User: The target is a C2 domain-containing protein from Pentapetalae, possibly just one domain of it.

Target sequence: MDSILGLLKLRIKKGINLAVRDTSSSDPYVVVNIGEQKLKTKVIKDNCNPEWNEELILSIKDFNTPINLTIYDKDTLSSDDKMGEAIIELRPYLQCLVMGLERLPDGCVVKRIQPNRVNCLAEESSCIWQDGTIIQEMILRLKNVECGELVCEMEWVDVPGCKGLSELRP

Starting minibinder: GKKSKKEIKKDEDEQMLQKVHIKYIRIIKEYRKSSSNREEKKQELLRLAREGMSYDPAAKYELGNAQ

Nothing here rests on measurement: every structure and outcome is a computed prediction.

The first step is I25A. In helix 1 of the binder, I25 rests against the target's L7, I57 and V157. Does the replacement raise, lower or preserve predicted binding?

Expert: It lowers it, and the variant cannot be placed on the target reliably. Alanine is probably too short to reach the hydrophobic patch formed by those strand residues. The starting design remains the running best.

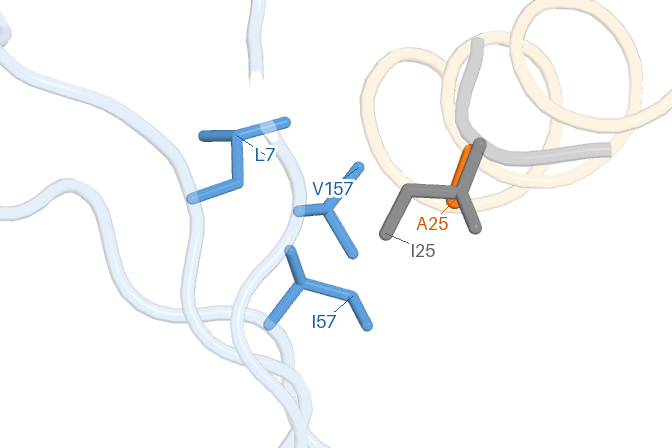
I25A laid onto the earlier pose, with the old side chain gray, the new one orange and target residues L7, I57 and V157 blue. Throughout, dashed lines are the polar contacts of just the one model drawn; only those that persist from model to model count as bonds in the text.

User: The binder's loop residue A59 only grazes target I4. I need predicted binding at least as good as the running best. Does A59Y clear that bar?

Expert: No, it falls short. No dependable binding arrangement emerges, so there are no new contacts to interpret. A tyrosine ring may be too bulky for the space that alanine occupies.

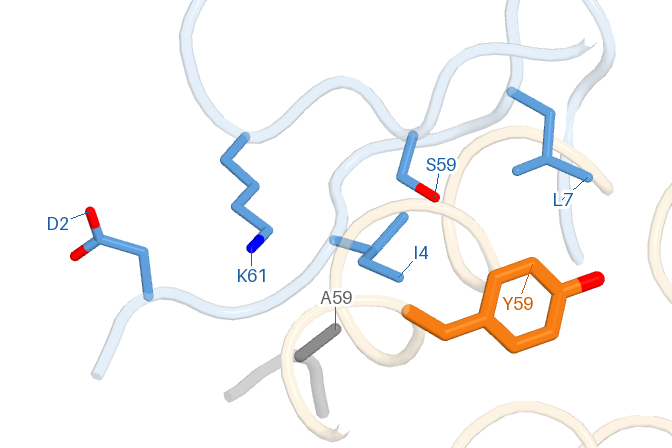
A59Y laid onto the earlier pose, with target D2, I4, L7, S59 and K61.

User: In binder helix 1, R32 hydrogen-bonds to the backbone of target D158. Is R32T predicted to be a stronger binder than the running best, or a weaker one?

Expert: A weaker one, and its position on the target is uncertain. Threonine can form hydrogen bonds, but it likely lacks the reach to make this one.

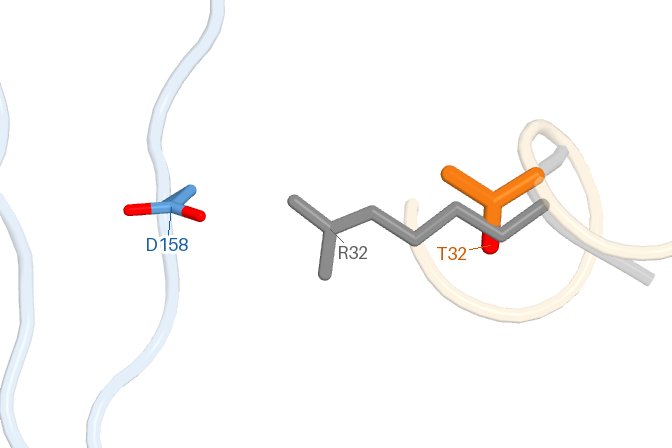
R32T laid onto the earlier pose, beside target D158.

User: Back at binder I25, which contacts target L7, I57 and V157, what does I25S do to predicted binding?

Expert: It lowers it, again leaving no trustworthy pose. Serine is both small and polar, so it presumably covers little of the patch and brings a hydroxyl into greasy surroundings.

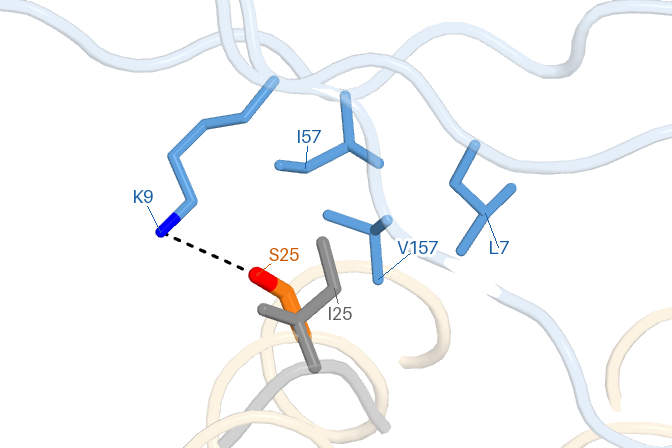
I25S with target L7, K9, I57 and V157.

User: I25W replaces that same isoleucine on the hydrophobic patch with a much larger residue. Is it expected to at least equal the running best?

Expert: No, it falls short, and the prediction settles on no clear placement. Tryptophan is hydrophobic, but its broad, rigid ring may not fit. Together with alanine and serine, it suggests that the site needs a nonpolar side chain of about isoleucine's size and shape.

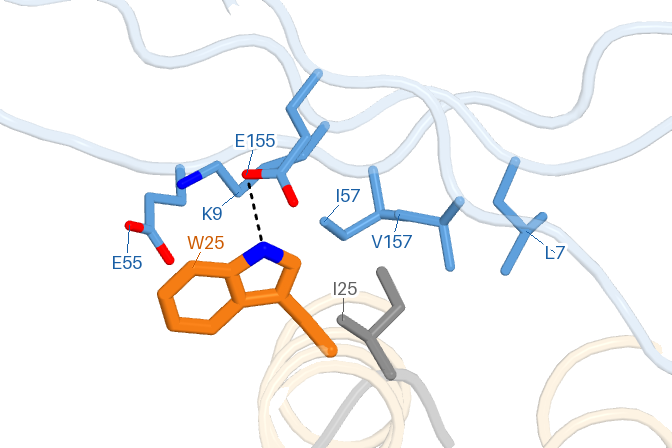
I25W with target L7, K9, E55, I57, E155 and V157.

User: A turn earlier in the binder's helix, I22 makes only light contact with target I57. Is I22V stronger or weaker in the predictions?

Expert: Neither; it is predicted to bind equivalently. Valine brushes I57 in the same way, so the extra carbon of isoleucine seems to contribute little here. The running best keeps I22.

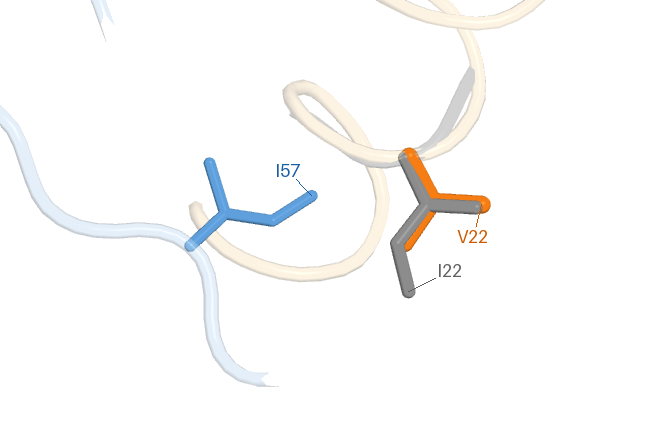
I22V beside target I57.

User: R32Y replaces the binder arginine that bonds to the backbone of target D158. Does it raise, lower or preserve modelled binding?

Expert: It lowers it, and the complex has no reliable geometry. Tyrosine is longer than threonine, yet neither substitutes for arginine, whose flexible reach and charged, hydrogen-donating tip may both matter.

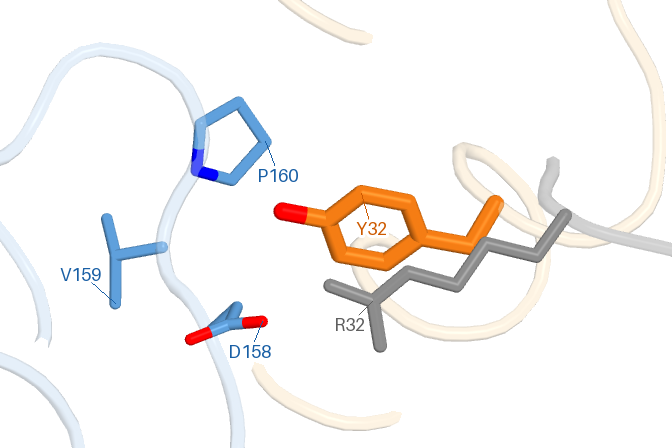
R32Y with target D158, V159 and P160.

User: The binder's loop residue Y61 lies against target I4. Does Y61F meet the standard of the running best in the predictions?

Expert: No, it falls short, with no convincing docked arrangement. Phenylalanine keeps the ring and loses only the hydroxyl, which suggests a polar role for that group. The I4 contact alone does not explain the loss.

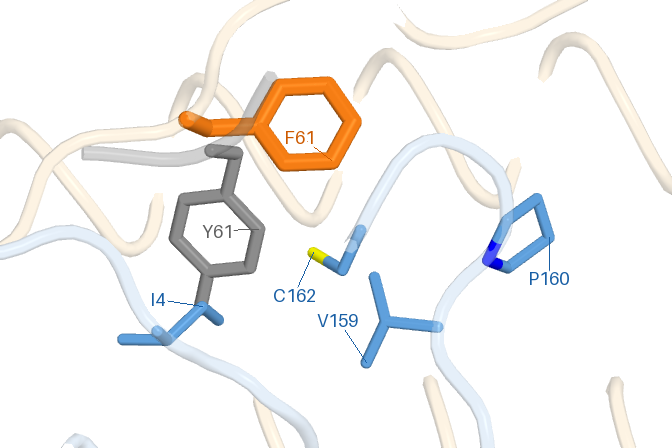
Y61F with target I4, V159, P160 and C162.

User: Q18, in binder helix 1, sits against target L39 and I57 and hydrogen-bonds to the I57 backbone. Which better describes Q18N: a stronger predicted binder, or a weaker one?

Expert: A far stronger one, as modelled. N18 still contacts L39 and now bonds to the backbones of both E55 and I57 on the target, while binder I22 settles more firmly against I57. Asparagine carries the same amide on a side chain one carbon shorter, which probably aligns it better with the strand's backbone and lets the helix sit closer. Q18N becomes the running best.

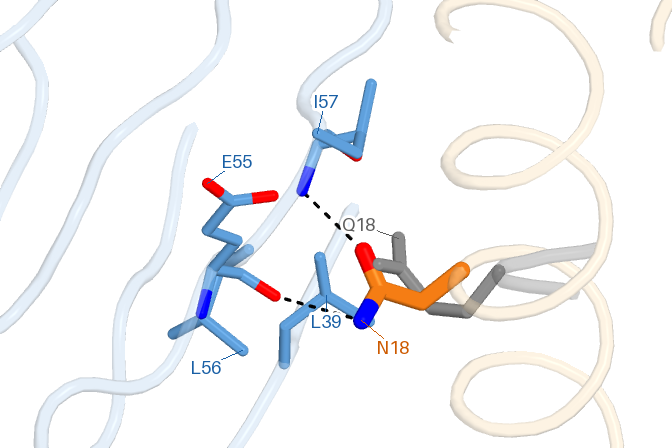
Q18N with target L39, E55, L56 and I57.

User: On the same binder helix, H21 leans on target L7 and I57. How does H21A affect predicted binding?

Expert: It lowers it sharply, and the binder no longer has a well-defined place on the target. Removing the ring likely leaves a gap over the same hydrophobic patch that binder I25 helps to cover.

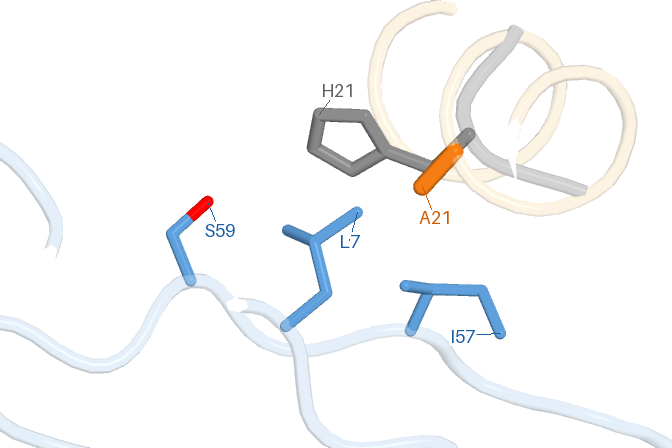
H21A laid onto the earlier pose, with target L7, I57 and S59.

User: In the running best, helix 1 residue I28 only skims target D158 and P160. Is I28L predicted to be at least as good?

Expert: Yes, and it surpasses the running best. L28 makes fuller contact with P160. Leucine has the same volume as isoleucine but branches farther from the backbone, which may bring its methyl groups onto the proline ring; it also tends to favor helices. The running best is now Q18N/I28L.

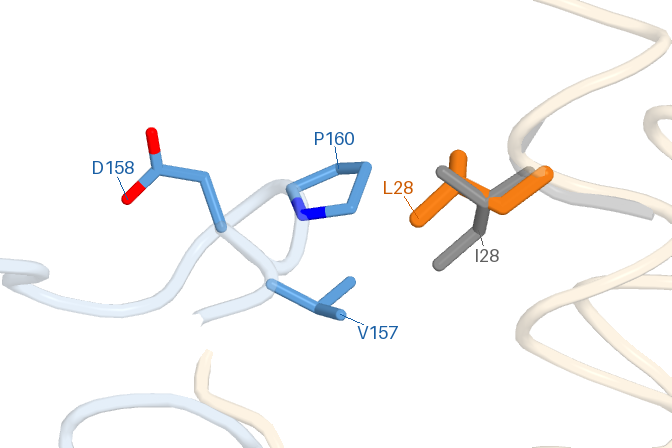
I28L with target V157, D158 and P160.

User: D11, in binder helix 1, forms a salt bridge with target K38. Does D11E come out as a stronger or a weaker predicted binder?

Expert: Neither; the two are about level. The longer glutamate pairs with both K38 and K40 on the target, but salt bridges to flexible lysines often add little in competition with water, which may be the case here. D11 stays.

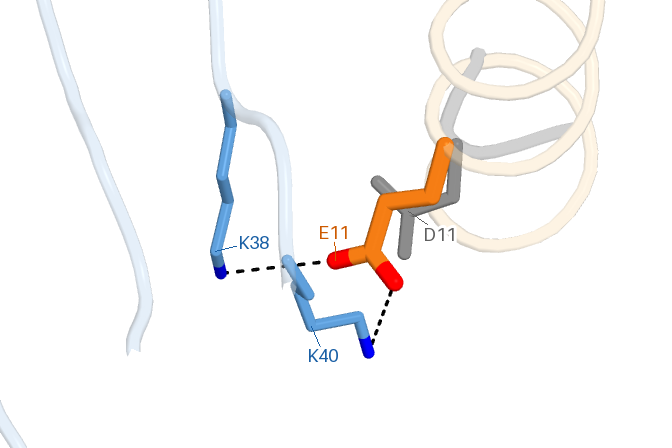
D11E with target K38 and K40.

User: The binder's loop residue N65 has no consistent contact with the target. Does N65V raise, lower or preserve computed binding?

Expert: It preserves it. Valine just reaches target P160, probably too lightly to bury much surface. The replacement is not carried forward.

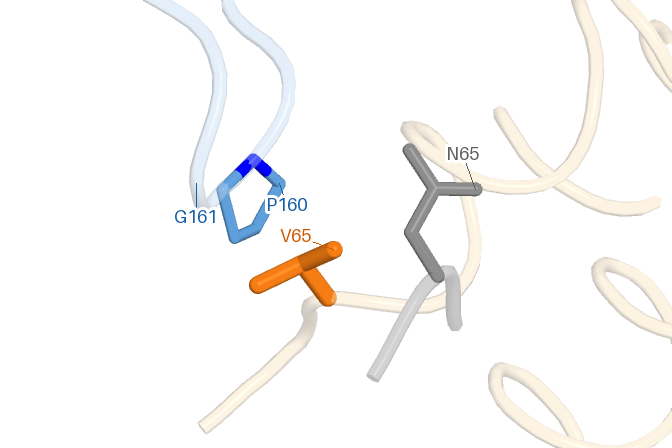
N65V with target P160 and G161, the old binder laid onto the new pose.

User: E62, also in a binder loop, has a glancing contact with target G161. Does E62R hold up to the running best in the predictions?

Expert: Yes, it matches it. Arginine brushes target P160 and G161 without forming a salt bridge. Since reversing the charge changes so little, charge seems unimportant at this position. The running best is unchanged.

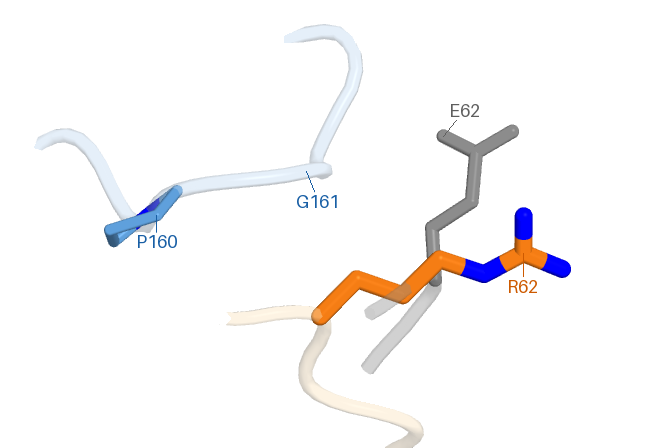
E62R with target P160 and G161, the old binder laid onto the new pose.

User: H21Y puts a different ring in place of the binder histidine that rests on target L7 and I57. Is the variant expected to bind more strongly or more weakly?

Expert: More weakly, by prediction. Y21 keeps both contacts and adds a hydrogen bond to target S59, and binder E62 comes against target I4. However, binder K10 loses its bond to the target's E36 backbone, and binder E14 and Y24 lose their packing against target Q37 and V159, respectively. The larger ring may nudge the helix out of position, so that a local gain costs contacts along its length. H21 stays.

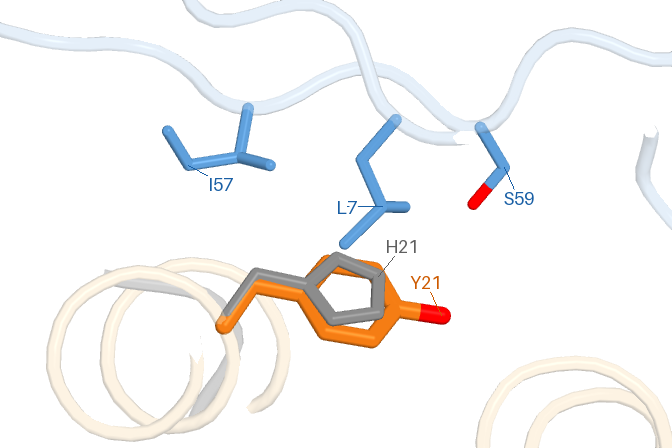
H21Y with target L7, I57 and S59.

User: D11N removes the charge from the binder aspartate that pairs with target K38. Does predicted binding rise, fall or hold?

Expert: It holds. The salt bridge gives way to a faint contact with K38. Since neither adding a bridge with glutamate nor removing one with asparagine makes much difference, this position probably contributes little. D11 is retained.

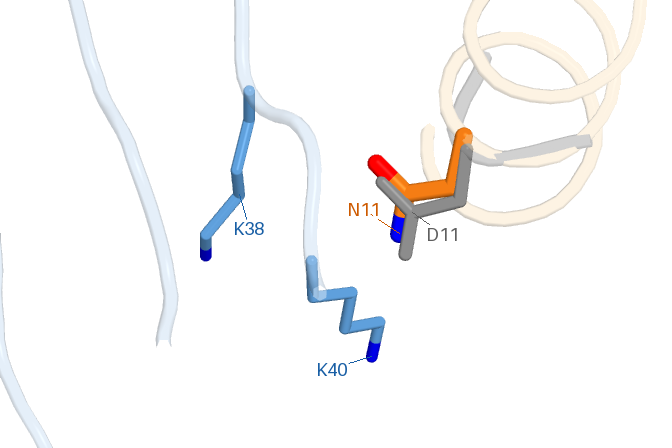
D11N with target K38 and K40.

User: K29, in binder helix 1, forms a salt bridge with target E155 but also lies near the like charge of target K9. Does K29Y at least match the running best in predicted binding?

Expert: No, it falls far short. The pose shifts, and Y29 lies against target D2 and I4, hydrogen-bonding to the D2 side chain and the backbones of D2 and S3. The E155 bridge is gone, and binder N18 loses its bond to the target's E55 backbone. The lysine's pairing likely helps hold the helix in register, outweighing any repulsion from K9.

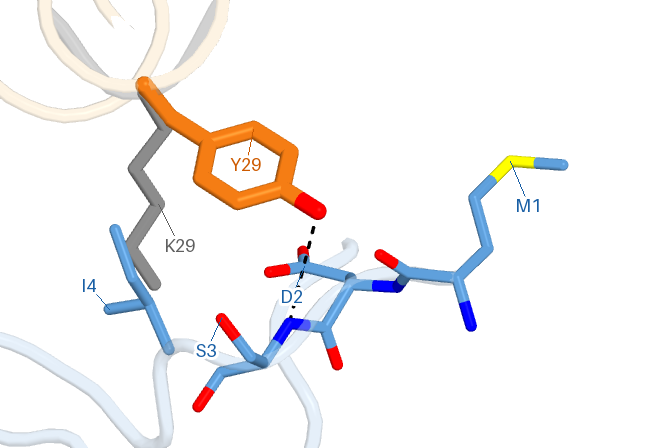
K29Y with target M1, D2, S3 and I4, the old binder laid onto the new pose.

User: E62L replaces the binder's loop glutamate, which grazes target G161. Is this a stronger predicted binder than the running best, or a weaker one?

Expert: A stronger one. L62 makes only slight contact with target L7. Elsewhere, binder Q15 gains a hydrogen bond to the target's K40 backbone, while binder Y61 loses its packing against target V159. A nonpolar residue may suit the edge of the hydrophobic patch better than glutamate or arginine does, though so light a contact does not fully explain the gain. E62L is carried forward.

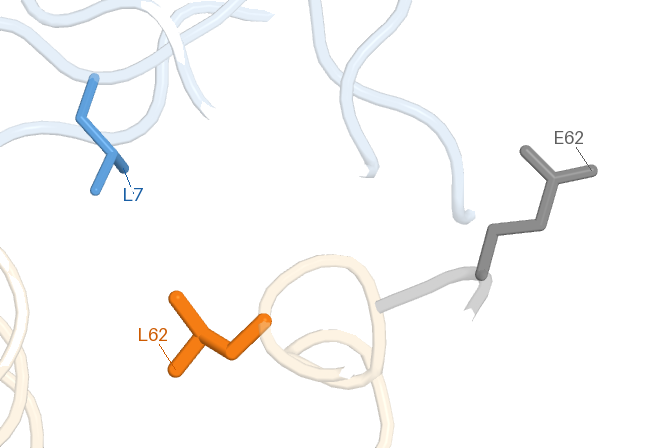
E62L with target L7, the old binder laid onto the new pose.

User: Which design is best overall?

Expert: Q18N/I28L/E62L, which is predicted to bind far better than the start and has a confidently modelled interface.

Its sequence: GKKSKKEIKKDEDEQMLNKVHIKYIRILKEYRKSSSNREEKKQELLRLAREGMSYDPAAKYLLGNAQ

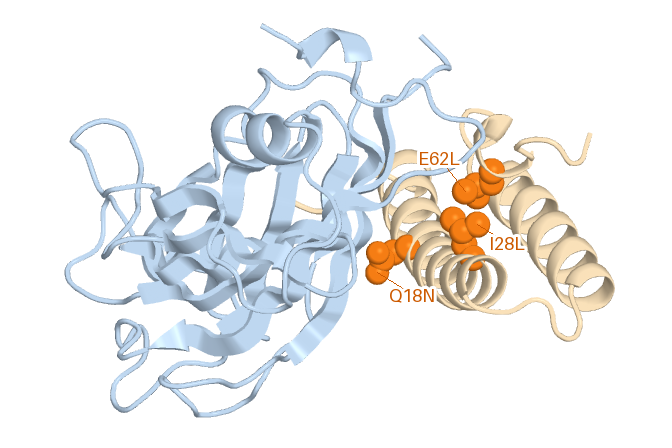
The whole final complex, with the target pale blue, the binder pale orange and the Q18N/I28L/E62L side chains as orange spheres.

User: What does this target want from a binder?

Expert: The predictions favor a helix that covers the target's L7, I57 and V157 with closely fitting side chains. On the binder, that means isoleucine at 25 and histidine at 21; both smaller and larger replacements fare worse at each. Next to them, a short amide at 18 bonds to the backbone of target E55 and I57 and gives the largest predicted gain.

Farther along the helix, they favor leucine at 28 against target P160, lysine at 29 paired with target E155, and arginine at 32 reaching the target's D158 backbone. In the binder's loop, they favor alanine over tyrosine at 59, leucine over the charged residues tried at 62, and tyrosine at 61. In the final design, Y61 contacts target I4, L7 and C162 and hydrogen-bonds to S59, which may be why its hydroxyl matters.

Binder positions 11, 22 and 65 tolerate the replacements tried. The predictions argue against leaving gaps over the hydrophobic patch, introducing large aromatic rings at 21, 25, 29, 32 or 59, and trading established contacts along the helix for new local ones.